# Minibinder design against a bacterial DUF4440 domain-containing protein

Target sequence: MTRSEDERAIDAVVHAFFQAFGNKGGVRPDLDALRALFLAEGVIIKTCGEPPTIYDLRSFIEPREKLLTSGELVDFSEEEVSARTDLFGNIAQRFCVYRKSGLLSGQRFEARGTKSIQLVKTPAGWKISAVAWDDEREGLSVPPAQDVPRRSL

Starting binder: GDDDEERTIKAIVTDTDGKKREVDIEAEIDEDADDDDEEAAVVQYAKNYAFKQKGKVKKDKNGIYHVTVVDF

Folding the sequences together gives this model.
């Protein structure tokens, strides 16, 4: 009936997704937490100016956990900047602008991109079925958050 | 100006999966260019392929640049 329960649950899943990568202040990343957010069969798809790479959770997590715990990438975080969520019954799609920052081998960086997040509601709650993402590069900029109109049905 | 030369710069780009790609960067660089100018060309190449990645580049003993990208 209201947007509040399902939309709050989806917000929480997506927030937890972005928080899983953080290692600021010596906090250990919690990439195993992603497993609870995804369907077991969930996929993650990197595009980023290259032919797509399709991961399952294990193949996504292992190399990223290594990078985040090796001391090479520190003070890292990702956060959602803006988002639009379309929801109908037990399916949802979230298209978001996100920002990441950190210290990579002694060099500070900051980058932005978009993630397209498909979700389904299961007996265990809302779960991510797929994430695909792309990042800003020459000739490709994230959309302005406030100028994206909400489509009404 | 007329002192620019085309230079092939070799680089290895390592993505977060640990996959390495060898790339040749064709760049117009001042013939008086120092190592900082070559590093700038490698960084620009990484932006085109590594998605606004900013990182430290290192030149190895064989003259090959190494770039690491954060893709997640």
């Amino acid at each position: 009936m209201t947007r509040s329960e399902d939309e709050r649950a989806i917000d929480a899943v997506v927030h937890a997704f972005f928080q899983a990568f953080g290692n600021k202040g010596g906090v250990r990343p919690d990439l195993d937490a992603l497993r609870a957010l995804f369907l077991a069969e969930g996929v993650i798809i990197k595009t980023c100016g290259e032919p797509p790479t399709i991961y399952d959770l294990r193949s996504f997590i292992e190399p990223r956990e290594k990078l985040l715990t090796s001391g090479e990438l520190v003070d890292f975080s990702e956060e959602e900047v803006s988002a639009r969520t379309d929801l109908f019954g037990n399916i949802a799609q979230r298209f978001c602008v996100y920002r990441k920052s950190g210290l990579l081998s002694g060099q500070r960086f900051e980058a932005r991109g978009t993630k397209s997040i498909q979700l389904v509601k299961t007996p265990a709650g809302w779960k991510i079925s797929a994430v695909a993402w792309d990042d800003e590069r020459e000739g490709l900029s994230v959309p302005p958050a406030q100028d994206v109109p909400r489509r009404s049905l | 100006g007329d002192d620019d030369e085309e230079r092939t710069i070799k680089a290895i780009v390592t993505d977060t999966d640990g996959k390495k790609r060898e790339v040749d960067i064709e760049a117009e660089i001042d013939e008086d260019a120092d190592d900082d100018d070559e590093e700038a060309a490698v960084v620009q190449y990484a932006k085109n392929y590594a998605f606004k990645q900013k990182g430290k580049v290192k030149k190895d003993k064989n003259g090959i640049y190494h770039v690491t990208v954060v893709d997640f």

Nothing here is measured; every structure and outcome is a computed prediction.

## Trial 1

Two binder loop residues change: alanine 33 to aspartate and lysine 54 to glycine. Ala33 has no stable target contact; Lys54 grazes target Phe109. The pair is a predicted improvement on the starting design and becomes the baseline.

Asp33 makes no lasting contact, Gly54 brushes target Gln107, and binder Lys56 gains contacts with target Leu104 and Ser105. Glycine may let the neighboring strand settle closer, though neither replacement is tested alone.

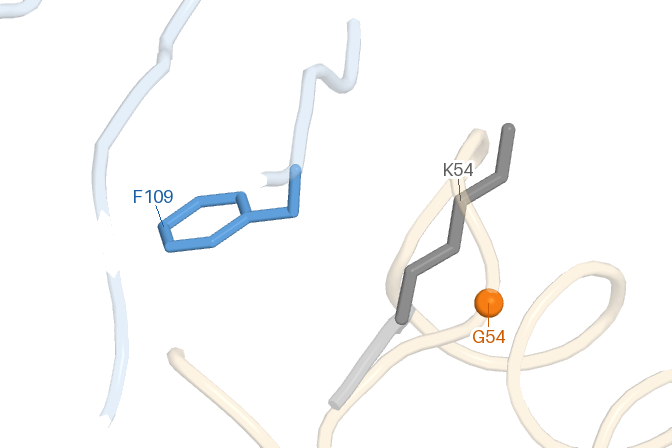
Lysine 54 to glycine beside target Phe109, with the old side chain gray, the new orange and the target blue. These views use one predicted model apiece and draw its polar contacts as dashes; only those that persist from model to model count as bonds in the text.

## Trial 2

The replacements are aspartate 17 to isoleucine and phenylalanine 72 to tryptophan. Asp17 forms salt bridges with target Lys46 and Arg64 and hydrogen-bonds to Tyr55. Phe72, ending the binder, nestles among target Phe21, Phe60, Arg64, Leu68 and Phe76. Were the binder to take on both loop replacements, the predicted result would be a large loss of binding.

No reliable binding arrangement emerges. Lost charge pairing or an overfilled pocket could be responsible.

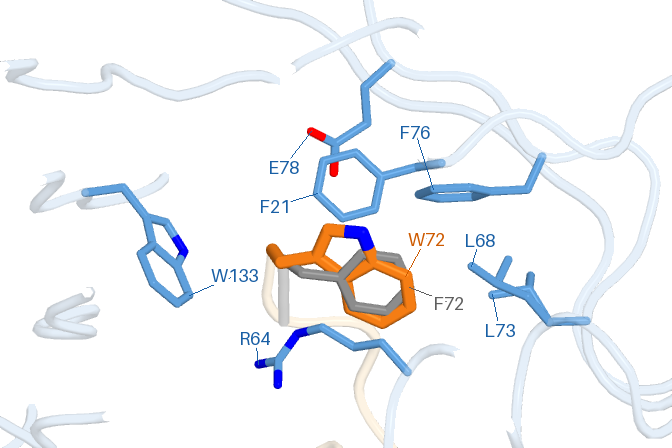
Phenylalanine 72 to tryptophan, with target Phe21, Leu68 and Phe76.

## Trial 3

This trial changes tyrosine 49 to arginine and phenylalanine 72 to tyrosine. Tyr49, on the binder's helix, skims target Arg137; Phe72 occupies the target's Phe21 pocket. The short version: likely much worse binding than the baseline.

The binder cannot be placed with confidence. Burying a hydroxyl may be costly, or Arg49 may repel target Arg137.

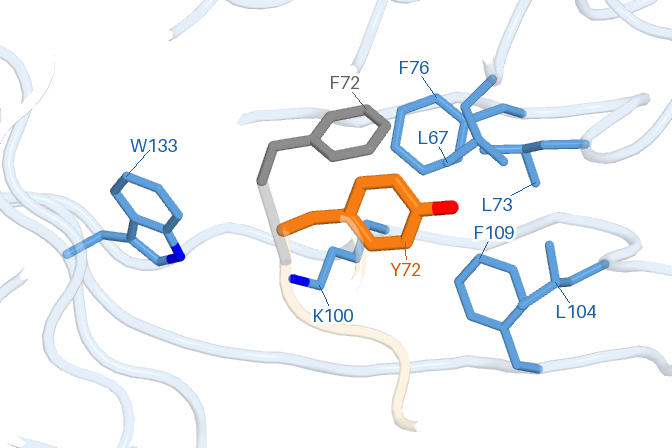
Phenylalanine 72 to tyrosine, with target Leu67, Leu73 and Phe76.

## Trial 4

In the binder's loops, the replacements are aspartate 17 to asparagine and aspartate 71 to glutamate. Both aspartates pair with target Lys46 and Arg64. The model's output is severely impaired binding relative to the baseline.

The complex becomes uncertain. Asparagine removes a charge and glutamate pushes one farther out, so this cluster may depend on charge, reach or both.

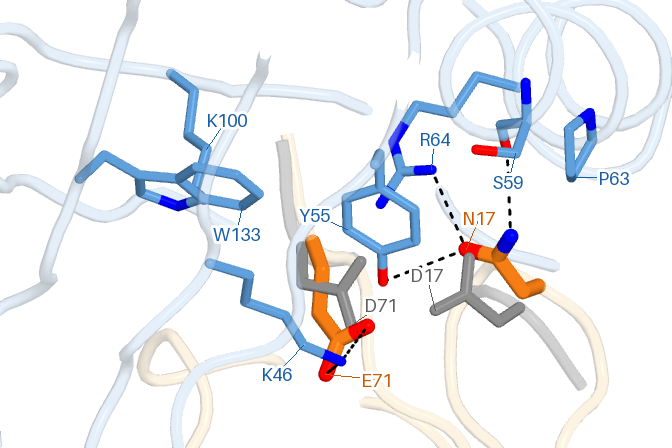
Aspartate 17 to asparagine and aspartate 71 to glutamate, with target Lys46, Tyr55 and Arg64.

## Trial 5

The single replacement is phenylalanine 51 to lysine, where the binder's helix rests against target Phe109. The modeled complex suggests that this tightens binding, and it becomes the baseline.

Lys51 only brushes target Arg108, Phe109 and Glu110, and binder Phe72 loses its backbone hydrogen bond to target Lys100. The contacts do not explain the gain, although a flexible positive side chain may suit the neighborhood of Glu110.

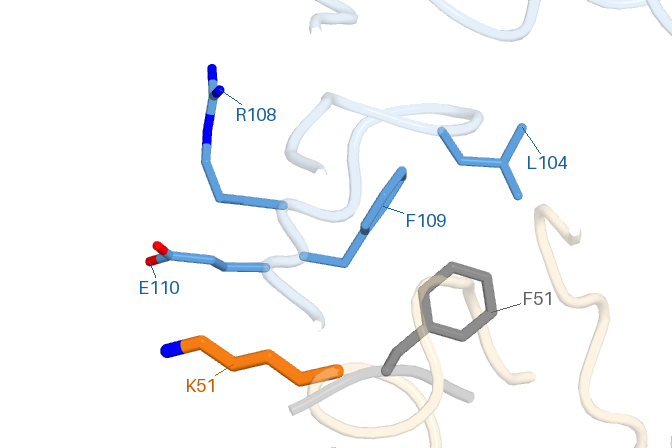
Phenylalanine 51 to lysine, with target Arg108, Phe109 and Glu110.

## Trial 6

Next come lysine 51 to phenylalanine and glycine 54 to proline, both at binder positions grazing target Phe109. So modified, the binder is predicted to bind far less readily than the baseline.

Phe51 finds no stable contact and Pro54 skims target Leu104 and Gln107. Binder Gln53 and Val70 gain packing, but Asp15 loses its salt bridge to target Lys46. Proline's rigidity may shift the binder, compounding the reversal of trial 5.

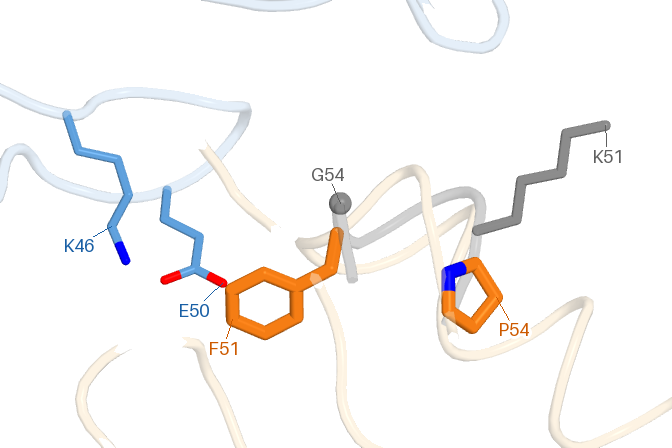
Lysine 51 to phenylalanine and glycine 54 to proline, with the old binder overlaid on the new pose and target Lys46 and Glu50 drawn.

## Trial 7

The replacements are aspartate 17 to glutamate and glycine 55 to asparagine. Asp17 bridges target Lys46 and Arg64; Gly55, on the binder's third strand, lightly touches target Leu104 and Phe109. This pair is entered as a large predicted regression from the baseline.

No dependable pose results. Glutamate keeps the charge but may overreach, while asparagine may crowd the strand.

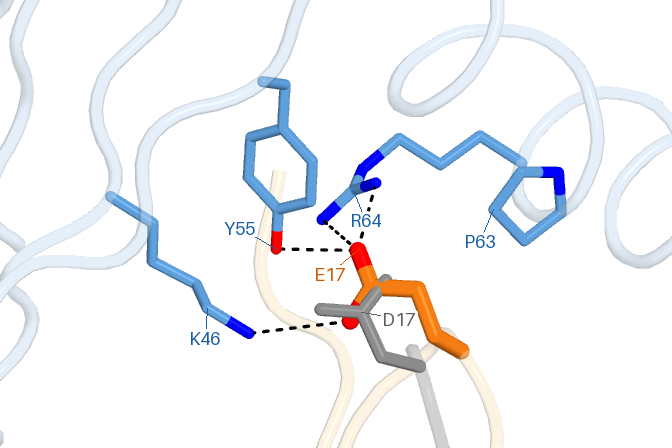
Aspartate 17 to glutamate, with target Lys46, Tyr55 and Arg64.

## Trial 8

This trial changes threonine 16 to glutamate and lysine 51 to tyrosine. Loop residue Thr16 leans on target Arg64; Lys51 skims target Arg108 through Glu110. Were the binder to adopt both, predicted binding would fall sharply.

Its placement is unresolved. Another acid between binder Asp15 and Asp17 might strain the loop, and tyrosine gives up the lysine favored in trial 5.

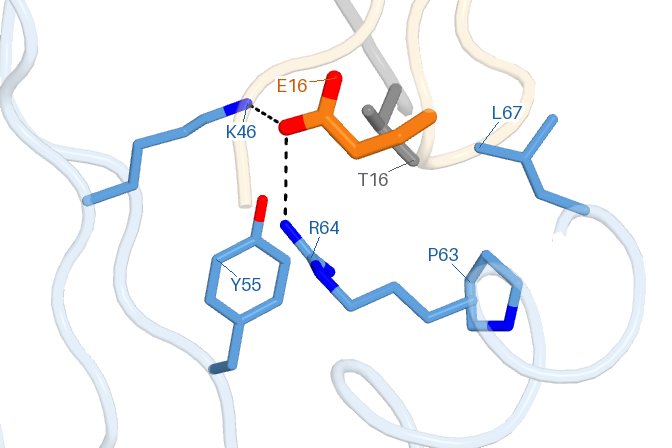
Threonine 16 to glutamate, with target Pro63, Arg64 and Leu67.

## Trial 9

The replacements are lysine 52 to valine and valine 70 to isoleucine. Helical Lys52 grazes target Glu110 and Ala111; Val70, on the fourth strand, sits against target Leu73, Phe76 and Phe109. In short, binding is likely much worse than the baseline's.

Val52 has no lasting contact. Ile70 keeps valine's partners and adds target Leu104, but binder Lys56 and Val57 release target Gln107. The extra bulk may displace their strand, or valine may unsettle the helix.

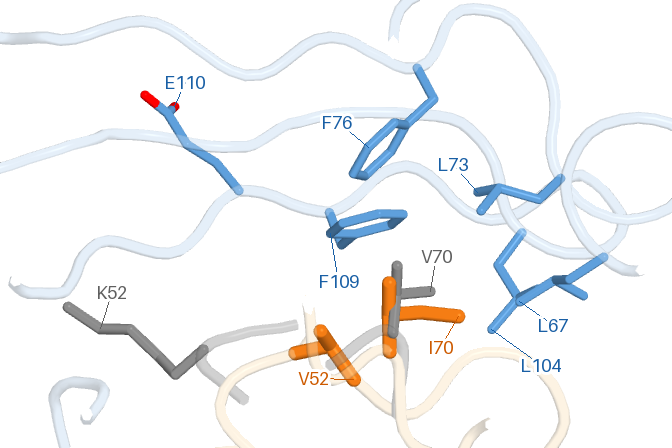
Valine 70 to isoleucine and lysine 52 to valine, with target Leu73, Phe76, Leu104 and Glu110.

## Trial 10

Here the binder changes lysine 56 to serine and phenylalanine 72 to methionine. Lys56, on the third strand, contacts target Leu104, Ser105 and Gln107; Phe72 fills the hydrophobic pocket. The model reports improved binding, making this the baseline.

Ser56 keeps target Leu104 and Gln107. Met72 retains the pocket contacts except target Phe60. Binder Gln53 gains a backbone hydrogen bond to target Lys100, and Val70 reaches target Leu67. Flexible methionine or smaller serine may allow closer seating; their contributions are not separated.

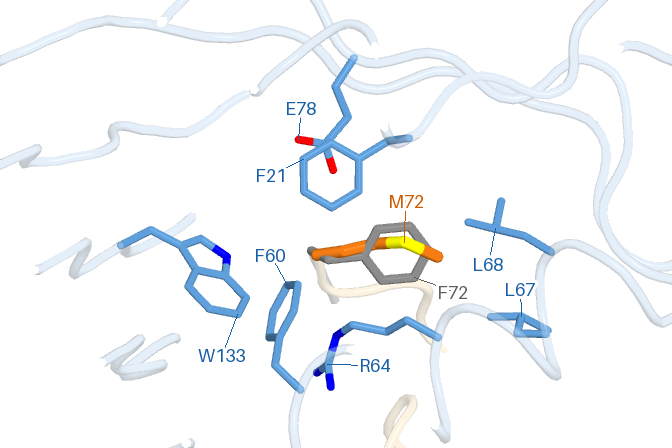
Phenylalanine 72 to methionine, with target Phe21, Phe60, Arg64 and Leu68.

## Trial 11

The replacement is glutamine 53 to arginine, at a helix position whose backbone hydrogen-bonds to target Lys100. The modeled complex suggests essentially unchanged binding, so the baseline stays.

Arg53 keeps that bond and adds a salt bridge to target Glu138. The new pairing may only repay the cost of shedding water and ordering a long side chain.

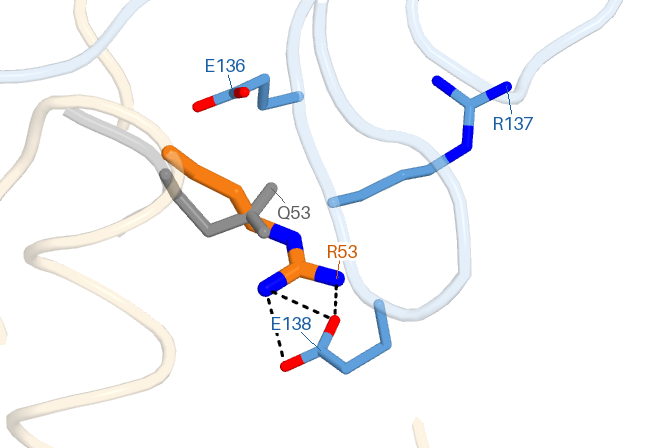
Glutamine 53 to arginine, with target Glu136, Arg137 and Glu138.

## Trial 12

The replacements are threonine 16 to tyrosine and glycine 54 to methionine. Thr16 rests on target Arg64; Gly54 brushes target Lys100, Phe109 and Ala111. Carrying both, the binder is expected to bind far less readily than the baseline.

No trustworthy complex emerges. Either loop may lack room for a larger side chain.

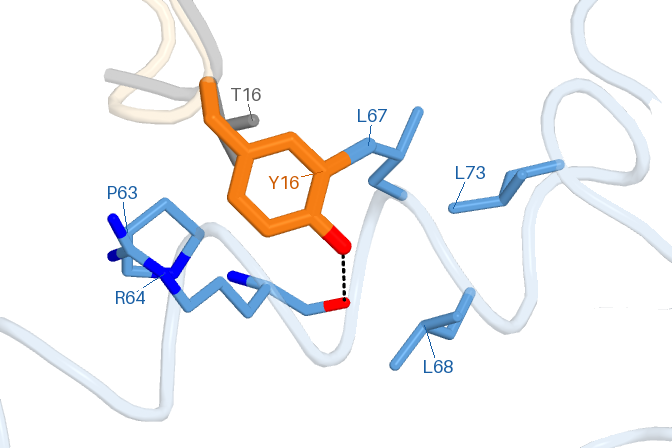
Threonine 16 to tyrosine, with target Pro63, Arg64 and Leu67.

## Trial 13

This trial changes glutamine 53 to valine and glycine 54 to tryptophan. Gln53 bonds through its backbone to target Lys100, which Gly54 grazes. The entry is a large computed regression from the baseline.

Val53 loses that bond, Trp54 merely brushes target Gln107, and binder Met72 switches backbone partners from target Lys115 to Tyr98 and Lys100. This turn may need glycine's flexibility, though valine could also contribute.

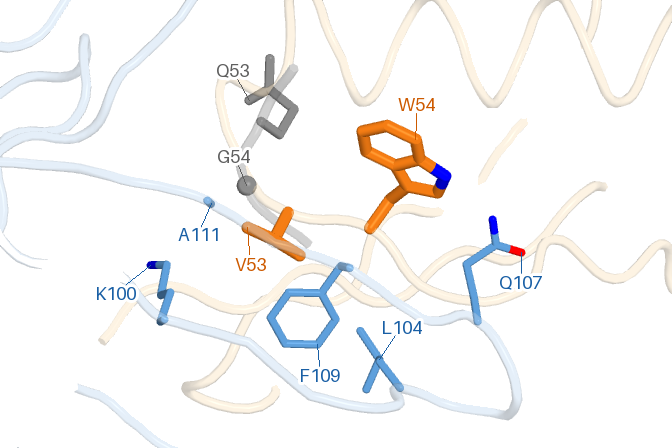
Glycine 54 to tryptophan and glutamine 53 to valine, with the old binder overlaid on the new pose and target Lys100, Gln107 and Phe109 drawn.

## Trial 14

The replacement is aspartate 30 to proline, at a second-strand position without stable target contact. Were the binder to take it on, predicted binding would stay about the same. The baseline stands.

Pro30 likewise has no lasting contact, which probably explains the tolerance, although binder Gln53 loses its bond to target Lys100.

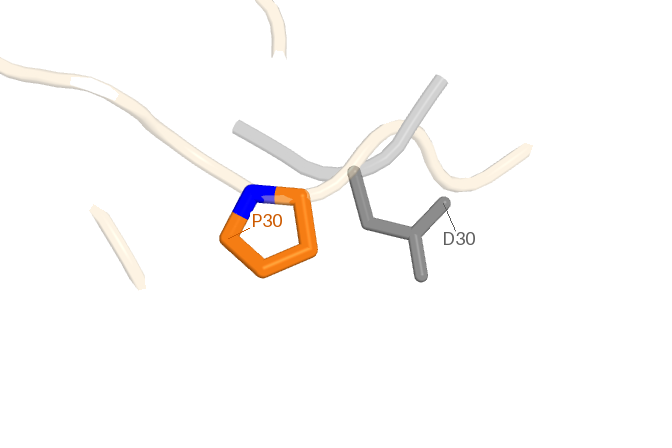
Aspartate 30 to proline, with no target residue near enough to draw.

## Trial 15

Glutamine 53 to arginine returns, alongside isoleucine 64 to leucine. Gln53 bonds to target Lys100; Ile64, on the fourth strand, has no regular target partner. The short version: likely no real change, and the baseline is kept.

Arg53 again pairs with target Glu138, Leu64 remains unengaged, and binder Lys52 meets target Arg137. Extra contacts along this stretch seem to add little.

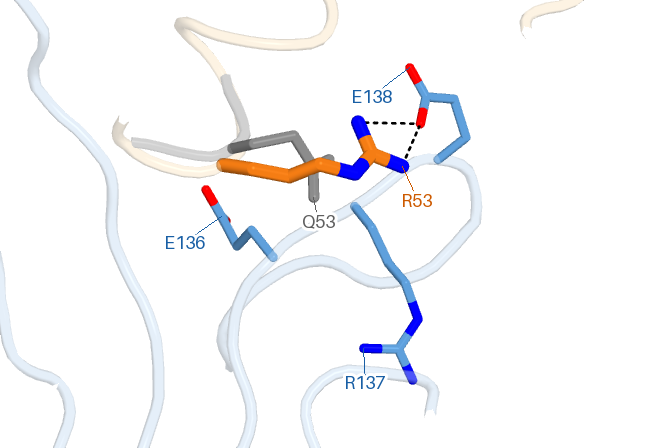
Glutamine 53 to arginine beside target Glu136, Arg137 and Glu138.

## Trial 16

The replacements are glycine 55 to tyrosine and methionine 72 to glutamine. Gly55 skims target Leu104 and Phe109; Met72 lies against target Phe21, Arg64, Leu68 and Phe76. Model output shows greatly impaired binding relative to the baseline.

Tyr55 makes only glancing contacts. Gln72 hydrogen-bonds to target Arg64 and Glu78 but loses Leu68, while binder Asp15 and Asp17 lose their salt bridges to target Lys46. Tyrosine may displace the binder, and glutamine may be too polar for the pocket.

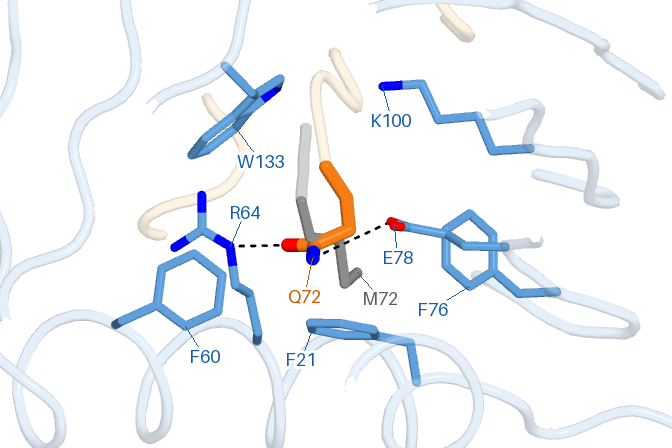
Methionine 72 to glutamine, with target Phe21, Arg64, Phe76 and Glu78.

## Trial 17

This trial changes lysine 51 to tryptophan and methionine 72 to threonine. Lys51 brushes target Arg108 through Ala111; Met72 occupies the pocket. The modeled complex suggests looser binding than the baseline.

Trp51 lies against target Phe109 and hydrogen-bonds to the Arg108 backbone. Thr72 bonds to target Glu78 but, like glutamine, loses Leu68. Polar contacts may not compensate for lost hydrophobic packing, though removing Lys51 could also matter.

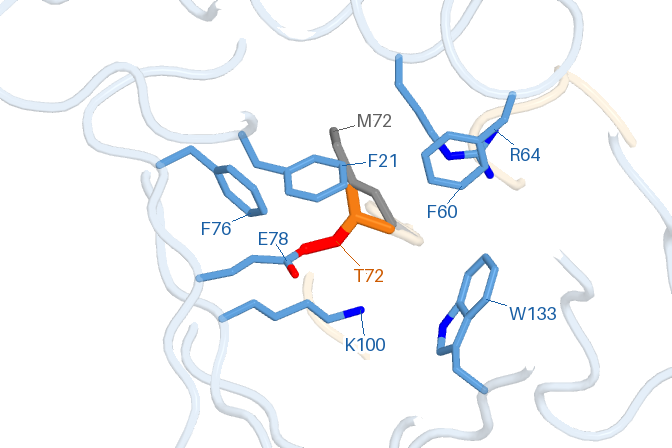
Methionine 72 to threonine, with target Phe21, Phe76 and Glu78.

## Trial 18

The replacements are glycine 55 to tryptophan and aspartate 71 to methionine. Gly55 grazes target Leu104 and Phe109; Asp71 pairs with target Lys46 and Arg64. The binder is now predicted to bind far less readily than the baseline.

Trp55 rests on target Gln107, and Met71 forfeits the salt bridges. Binder Asp15 and Asp17 also lose their bridges to target Lys46, as in trial 16, suggesting that bulk at position 55 shifts the interface.

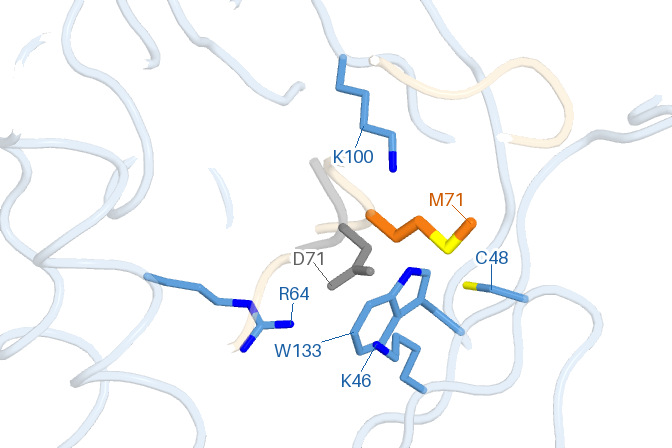
Aspartate 71 to methionine, with target Lys46, Cys48 and Arg64.

## The best design and what the target wants

The best design comes from trial 10: GDDDEERTIKAIVTDTDGKKREVDIEAEIDEDDDDDDEEAAVVQYAKNYAKKQGGSVKKDKNGIYHVTVVDM

It carries alanine 33 to aspartate, phenylalanine 51 to lysine, lysine 54 to glycine, lysine 56 to serine and phenylalanine 72 to methionine. Its interface is confidently modeled, and its predicted binding is far better than the starting design's.

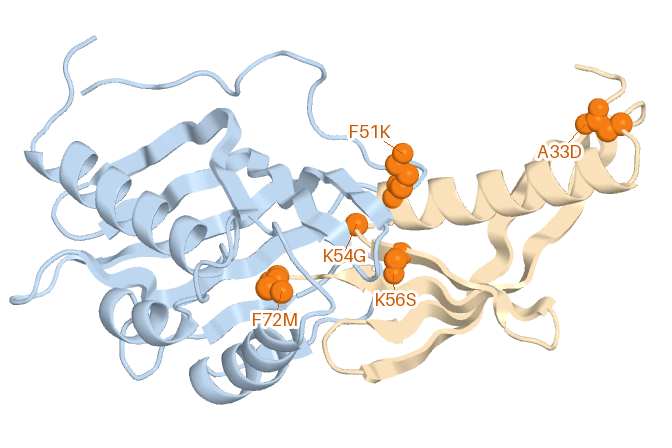
The whole final complex, with the target pale blue, the binder pale orange and side chains differing from the start as orange spheres.

The predictions favor aspartates at binder positions 15, 17 and 71, facing the target's Lys46 and Arg64, with compact threonine at 16. They favor valine at 70 against target Leu67, Leu73, Phe76 and Phe109, and flexible, nonpolar methionine at 72 in the Phe21 pocket. Along target Leu104 through Glu110, they favor lysine over an aromatic residue at binder position 51, glycines at 54 and 55, and a third strand that stays against target Gln107.

They disfavor disturbing the acidic cluster, enlarging the glycines, or placing oversized or polar side chains at 72, and show no benefit from a salt bridge to target Glu138. Most of these preferences are inferred from paired replacements; only the gain from Lys51 is isolated.